# A nanobody against a Lachnospiraceae ubiquitin-like domain

The target, a ubiquitin-like domain-containing protein from Lachnospiraceae: MENIIVTVTDEAGHFSYDIEVSTKLEMNKLLNDIVEALNGYNPELFLNALRYEVVCIRTNRIIGSGDTLEDAGIWNGDILVLKRKESTYE

The starting nanobody: QVQLVQSGGGLVQAGGSLRLSCAASVRFFENMVMGWYRQAPGKQRELVADITSSDITKYADSGKGRFTISRDNAKNTVYLQMNRLKPEDTAVYYCHATYYGRVIITAWGQGTQVTVSS

Computed backbone of the complex, before any changes:
């Protein structure tokens, strides 16, 4: 079992939280857990995990949906940005 | 953004009392814990008191019997009543709101100085 604390924020800086997370979960599962917790924690948030990809600021890389934080080399104290996917069209 | 707005600190004589308040914009749910940590100069931040959404309390030994934590769920506000204050209670007091789920989320207040003169 290996947990780290990361900062999770959105691109616009509307929120920023320190979140303790497992490094062993695939990103698709971890992102769902994070979004569910954030929506429950902050009554002003209505995030949909399917609309976001996760970028680590330090590495400047998207963390693949099938990768773990361990696979992506994410460290305690890293900043993870929830960035809207460009698949939304209007 | 969750905001924790603290009030109630200040300077007090030893033996006196202070009441700290912390108002938070968080949801009510069963896994939420609120309370205070404190940090004295040159020391690490340490737990003072916690309270769950069902009013279960936990106190650090240093304040047990002198400090009482309570909450008003209608106002999303927690209170720390600190009685019989000692100079060693001097510290910055930080309110927190922590969600314990599949991930753990903590927000902190801005901190309030409590100074107890001898």
């Amino acid at each position: 079992m290996e947990n780290i604390i990361v900062t999770v924020t959105d691109e616009a800086g509307h929120f920023s939280y320190d979140i303790e997370v497992s490094t062993k979960l695939e990103m698709n599962k971890l992102l769902n857990d994070i979004v569910e917790a954030l929506n429950g924690y902050n009554p002003e948030l209505f995030l949909n995990a399917l609309r976001y990809e996760v970028v680590c600021i330090r590495t400047n890389r998207i963390i693949g949906s099938g990768d773990t934080l361990e696979d992506a080399g994410i460290w305690n104290g890293d900043i993870l940005v929830l960035k809207r996917k460009e698949s939304t069209y209007e | 953004q969750v905001q924790l707005v603290q009030s109630g600190g200040g300077l007090v004589q030893a033996g006196g009392s202070l009441r700290l308040s912390c108002a938070a914009s968080v949801r009510f749910f069963e896994n939420m814990v609120m309370g205070w940590y404190r940090q004295a100069p040159g020391k690490q931040r340490e737990l003072v008191a916690d309270i769950t959404s069902s009013d279960i309390t936990k106190y650090a030994d240093s304040g047990k019997g002198r400090f009482t934590i309570s909450r008003d769920n209608a106002k999303n506000t927690v209170y720390l009543q600190m009685n019989r204050l000692k100079p060693e209670d001097t510290a910055v007091y930080y309110c927190h709101a922590t969600y314990y789920g599949r991930v753990i989320i903590t927000a902190w207040g801005q901190g309030t100085q409590v100074t107890v003169s001898s």

The site combines the target's strand from F15 to V21 with its helical stretch from K29 to Y41. The binder's CDR3 pairs with the strand and rests against the helix, while CDR1 and the N-terminus gather around target Y41.

All structures and outcomes here come from modelling, and none from experiment. Numbering is sequential along each chain, with no antibody scheme applied. Each candidate carries binder mutations made on the template, the best design so far.

## CDR3 along the strand and helix

What comes of Y to M at position 99, I to L at 104 and I to A at 105?

The candidate is a much poorer predicted binder, with no reliable placement on the target. In the template, binder Y99 touches target A37 and Y41, I104 pairs with target E20, and I105 nestles among target Y17, I19, A37, L38 and Y41. Alanine would probably leave that hydrophobic hollow underfilled, though the mutations cannot be judged separately.

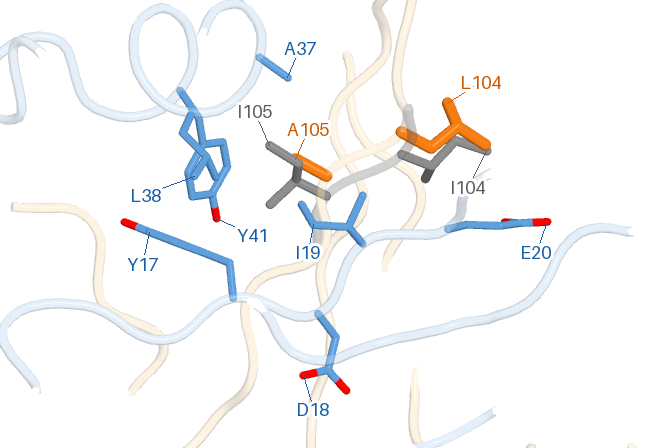
I105A and I104L near target Y17, I19, E20 and Y41, with old side chains gray, new ones orange and target residues blue. Each close-up shows one of several predicted models, with close polar atoms joined by dashes; the text follows the consensus of the predictions, so the two can differ.

How does A to Y at position 97 fare alongside A to W at 107?

The modelled interface deteriorates sharply, and the docking becomes uncertain. Both alanines adjoin target Y41, with A97 hydrogen bonding through its backbone and A107 touching it. Two large rings may crowd the tyrosine.

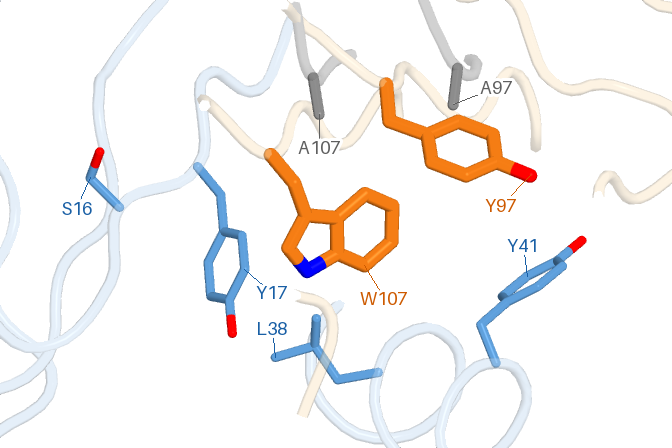
A97Y and A107W near target Y17, L38 and Y41.

What about T to I at position 98 with A to R at 107?

This is a poorer predicted binder, without a dependable pose. Binder T98 has no lasting target contact, whereas A107 lies against target Y41. A long, charged arginine may be ill suited to that aromatic setting.

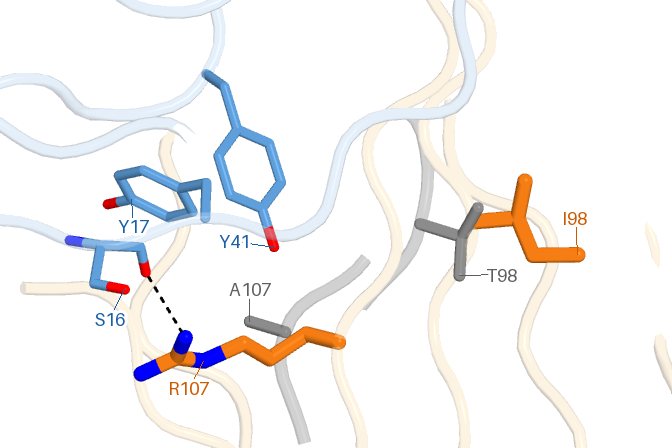
T98I and A107R near target S16, Y17 and Y41.

What follows from A to V at position 97 and T to N at 106?

The modelled interface deteriorates, and no convincing arrangement emerges. The original residues hydrogen bond through their backbones, 97 to target Y41 and 106 to target D18. Asparagine favors strand geometry less than threonine does, which could unsettle the pairing.

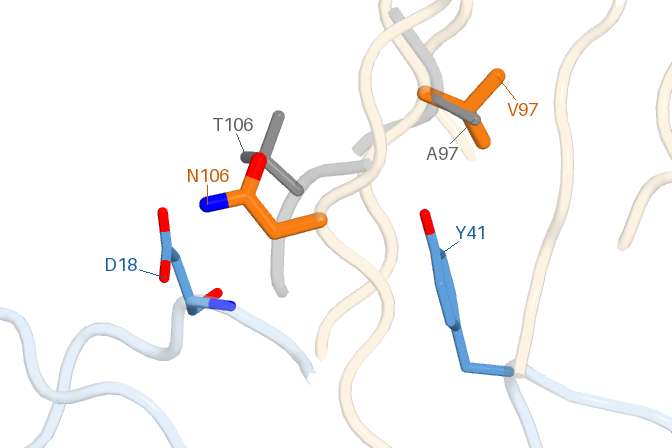
A97V and T106N, laid onto the template's pose, near target D18 and Y41.

What happens with G to S at position 101 and R to K at 102?

The candidate is a better predicted binder and becomes the template. Serine touches target A37, where glycine had no steady partner. Lysine still rests on target D33 and keeps the salt bridge to E36, but gives up the one to D33 and sits near the positive target K29. Binder V2 also loses its hydrogen bond to target Y17, and A107 draws away from target Y41. The added helix contact may help, but the contacts do not fully explain the gain.

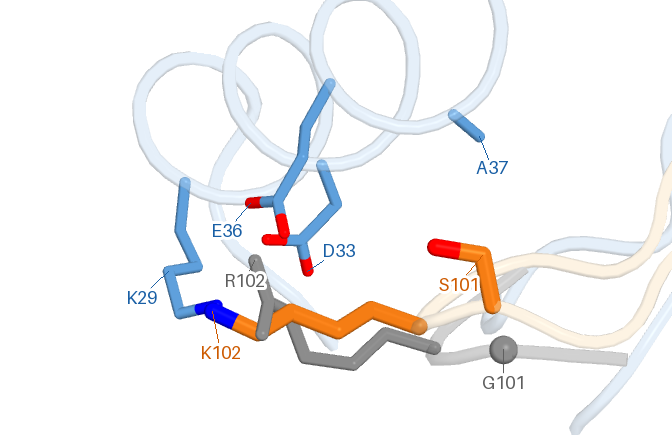
G101S and R102K beside target K29, D33, E36 and A37.

## The strand pairing and its CDR1 neighbors

How does the binder take R to M at position 27 and I to W at 104?

It is a far poorer predicted binder, and its position on the target is unresolved. Binder R27 had touched target P43, while I104 both packed against target E20 and paired with its backbone. Tryptophan may fit this strand position badly, though the CDR1 change could also contribute.

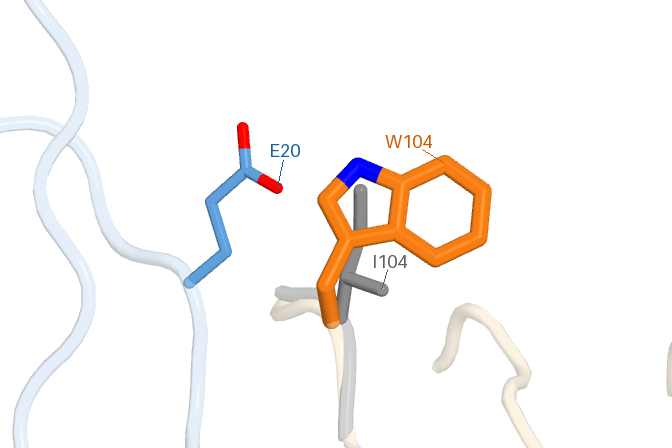
I104W, laid onto the template's pose, beside target E20.

And I to F at position 104 with I to V at 105?

The modelled interface deteriorates greatly, again with no trustworthy pose. Both residues stay hydrophobic, but a ring replaces the branched chain against target E20, and a shorter chain replaces the one between strand and helix. Shape may therefore matter as well as hydrophobicity.

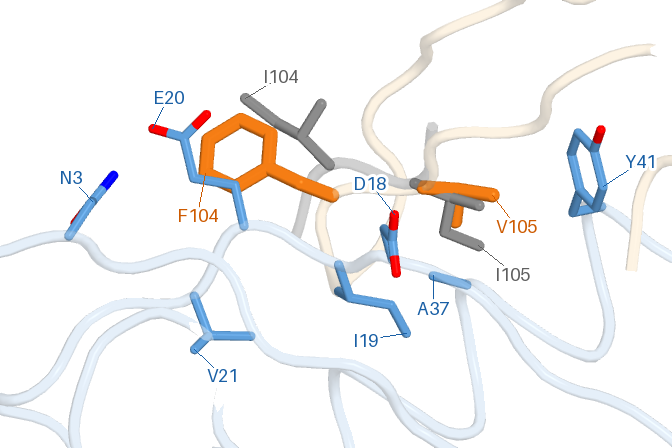
I104F and I105V, laid onto the template's pose, near target I19, E20, A37 and Y41.

What results from I to L at position 104 and T to R at 106?

Predicted binding is about unchanged, so the template stays. Leucine preserves isoleucine's contacts with target E20. Arginine keeps the backbone pairing with target D18, reaches target I5 and forms a salt bridge with E20. The extra contacts bring no net benefit, perhaps because an exposed charge pair competes with water.

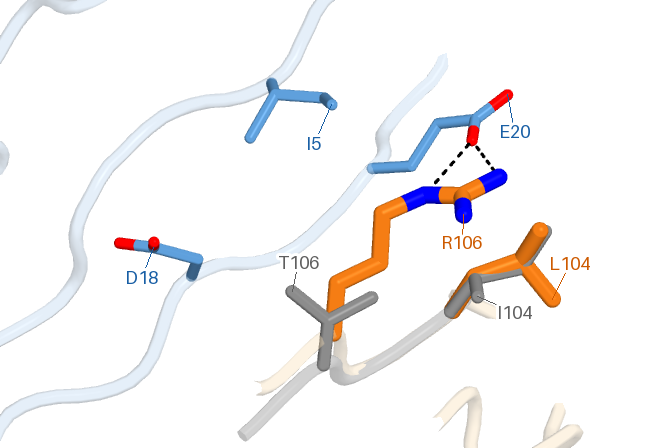
I104L and T106R beside target I5, D18 and E20.

## Around target Y41

What is the effect of R to K at position 27, F to P at 28 and A to S at 107?

The modelled interface improves, and all three mutations enter the template. The new CDR1 residues give up their predecessors' contacts with target P43 and G40. Serine, however, hydrogen bonds to target Y41, which alanine only grazed. Binder V2 regains its bond to target Y17, and F29 settles against target Y41. A small hydroxyl plausibly suits the tyrosine's polar tip.

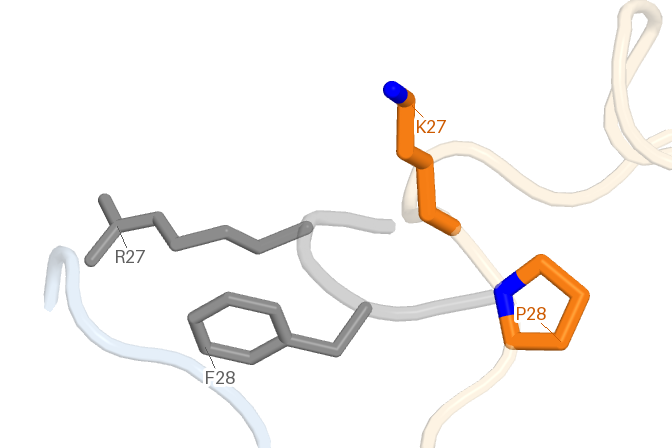
R27K and F28P, with the old binder laid onto the new pose and no target residue close enough to draw.

Where do T to S at position 98 and S to A at 107 lead?

They give a much poorer predicted binder. Position 98 has no steady target contact either way, but alanine at 107 loses the hydrogen bond to target Y41. The contacts of binder V2 with target Y17, F29 with Y41 and Y99 with A37 also suffer. This supports a role for the serine hydroxyl, although position 98 could affect the loop's shape.

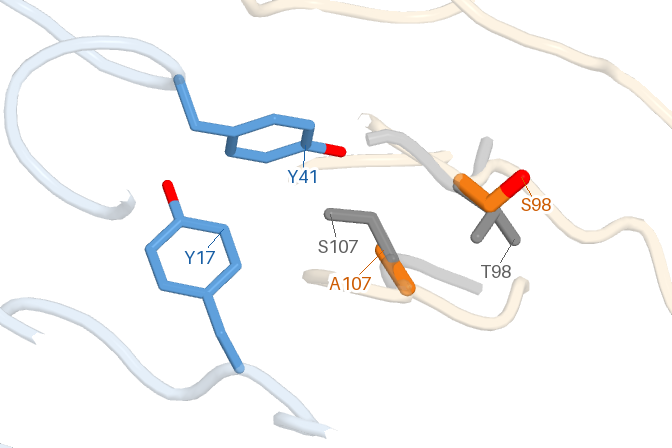
T98S and S107A near target Y17 and Y41.

What does A to M at position 97 do with I to V at 105?

The modelled interface holds about level, and neither mutation is kept. Methionine packs against target Y41 and bonds to it through the backbone, where alanine scarcely reached. Valine retains the hollow's contacts except target A37. Binder Q1 and S107 gain contacts while F29 leaves target Y41, so gains and losses may cancel. Valine at 105 is evidently tolerable in this setting.

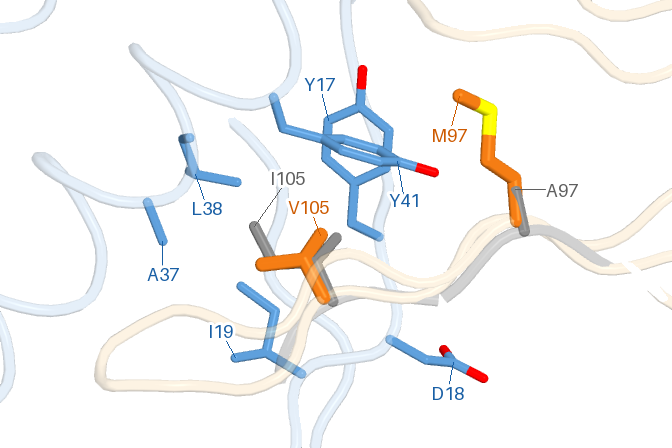
A97M and I105V among target Y17, I19, A37, L38 and Y41.

What comes of P to M at position 28 and F to N at 29?

This is a better predicted binder, and it takes over as the template. Neither new residue holds a target contact, and the phenylalanine's packing on target Y41 disappears. The contacts leave the gain unexplained.

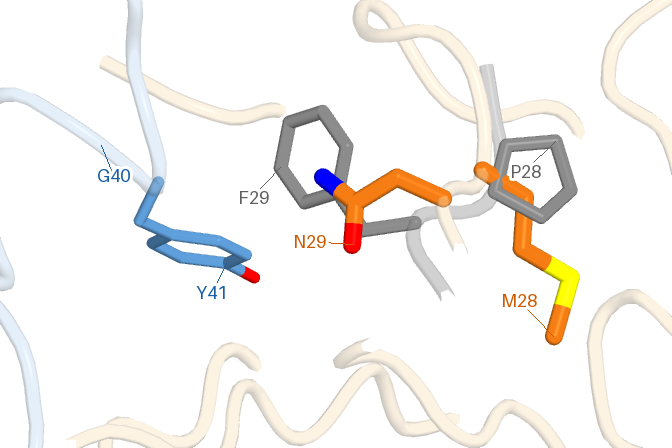
P28M and F29N near target G40 and Y41.

How do A to V at position 97 and S to Y at 101 perform?

The modelled interface improves, and both are carried forward. Valine turns a glancing contact with target Y41 into real packing. Tyrosine only brushes target E36 and A37, where serine rested on A37. The closer fit at 97 is a plausible cause, but valine also appeared in a poorer candidate with N106, so any benefit seems to depend on context.

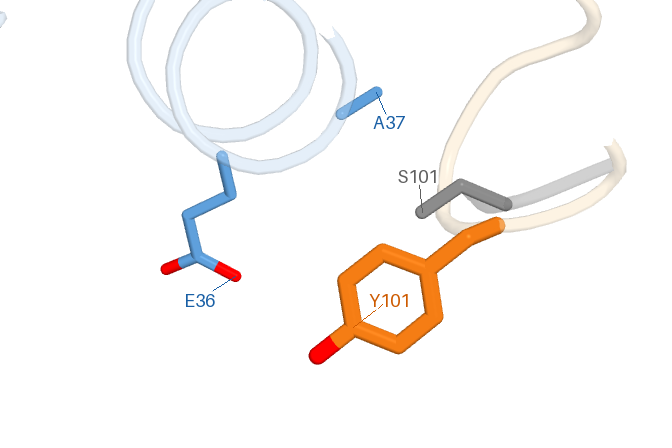
S101Y beside target E36 and A37.

## Across the helix and strand

What happens with K to R at positions 27 and 102, plus T to W at 106?

The result is a poorer predicted binder. Position 27 stays clear of the target. At 102 the salt bridge shifts from target E36 to D33, with target K29 still nearby, and both R102 and Y101 pack on E36. Tryptophan keeps the backbone pairing with target D18 but adds nothing for its bulk. No obvious contact loss accounts for the decline.

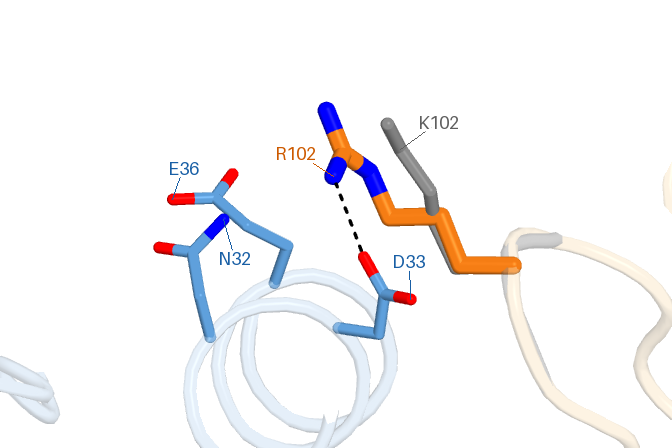
K102R beside target N32, D33 and E36.

What about V to W at position 26 and I to R at 104?

The modelled interface deteriorates markedly, despite added contacts. Tryptophan packs on target Y41, which valine hardly reached, and arginine adds a salt bridge to target E20 while keeping the pairing. The contacts do not explain this, though isoleucine may support the strand better than a flexible, charged chain.

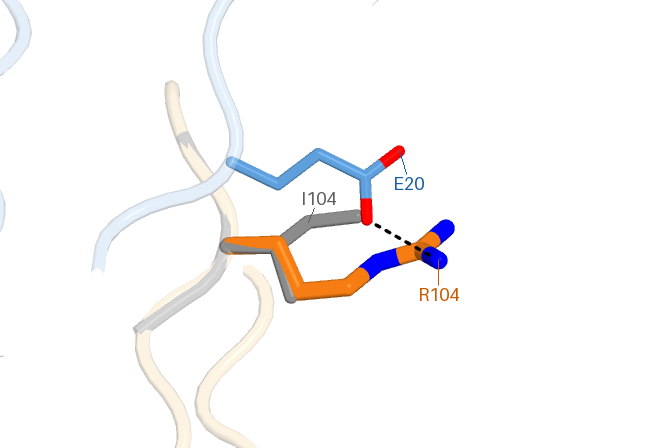
I104R beside target E20.

What follows M to A at position 32, V to T at 97 and S to I at 107?

A far poorer predicted binder results. All three positions border target Y41. Alanine loses methionine's packing, threonine touches more lightly than valine, and isoleucine trades serine's hydrogen bond for packing on target Y17 and Y41. Together they probably undo the tyrosine's snug surroundings.

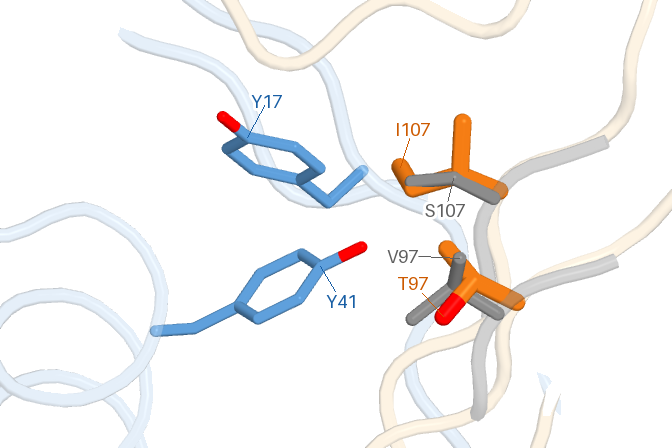
V97T and S107I beside target Y17 and Y41.

How do I to N at position 104 and I to L at 105 turn out?

The modelled interface deteriorates steeply. Asparagine loses the backbone pairing with target E20 and merely skims the strand, while leucine loses target I19. Binder Q1 and V2 let go of target Y17. New contacts from binder Q1, Y99 and Y101 do not compensate, which suggests that the strand pairing is central.

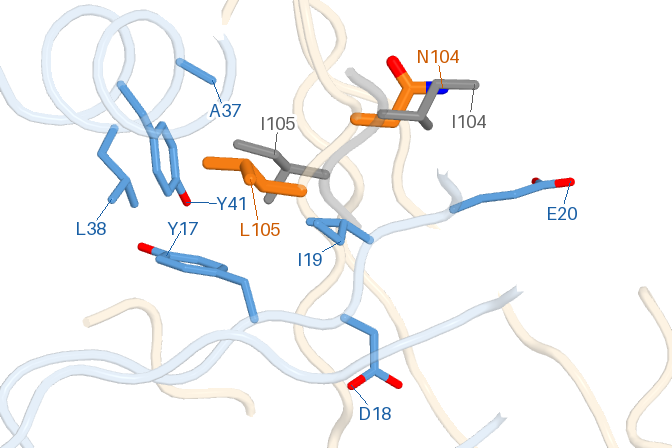
I104N and I105L near target Y17, I19, E20, A37 and Y41.

## What the target wants

The best design carries K27, M28, N29, V97, Y101, K102 and S107. It is a far better predicted binder than the start, with a confidently modelled interface.

Its sequence: QVQLVQSGGGLVQAGGSLRLSCAASVKMNENMVMGWYRQAPGKQRELVADITSSDITKYADSGKGRFTISRDNAKNTVYLQMNRLKPEDTAVYYCHVTYYYKVIITSWGQGTQVTVSS

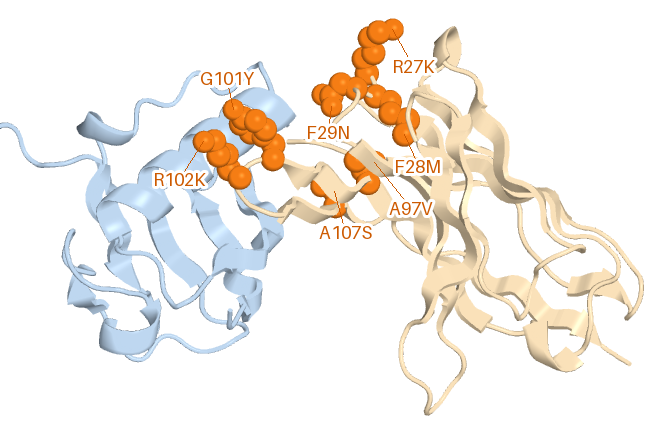
The final complex, with the target pale blue, the binder pale orange and side chains that differ from the start as orange spheres.

The predictions favor a CDR3 strand whose positions 104 and 106 pair with target E20 and D18. Binder V103 packs on target I19, V21 and I34, and I105 fills the hollow between strand and helix. Isoleucine is the best-supported choice at 104 and 105, with leucine at 104 and valine at 105 tolerated in some combinations. Threonine suffices at 106.

Around target Y41, they favor hydrophobic M32, V97 and Y99, plus a small hydrogen-bonding serine at 107. Binder Q1 and V2 hold target S16 and Y17, and K102 meets the helix's acidic D33 and E36.

The models argue against aromatic, charged or polar residues at 104, alanine or leucine at 105, and bulky residues at 107, though each was tried only alongside other mutations. Extra salt bridges and aromatic contacts do not reliably improve predicted binding.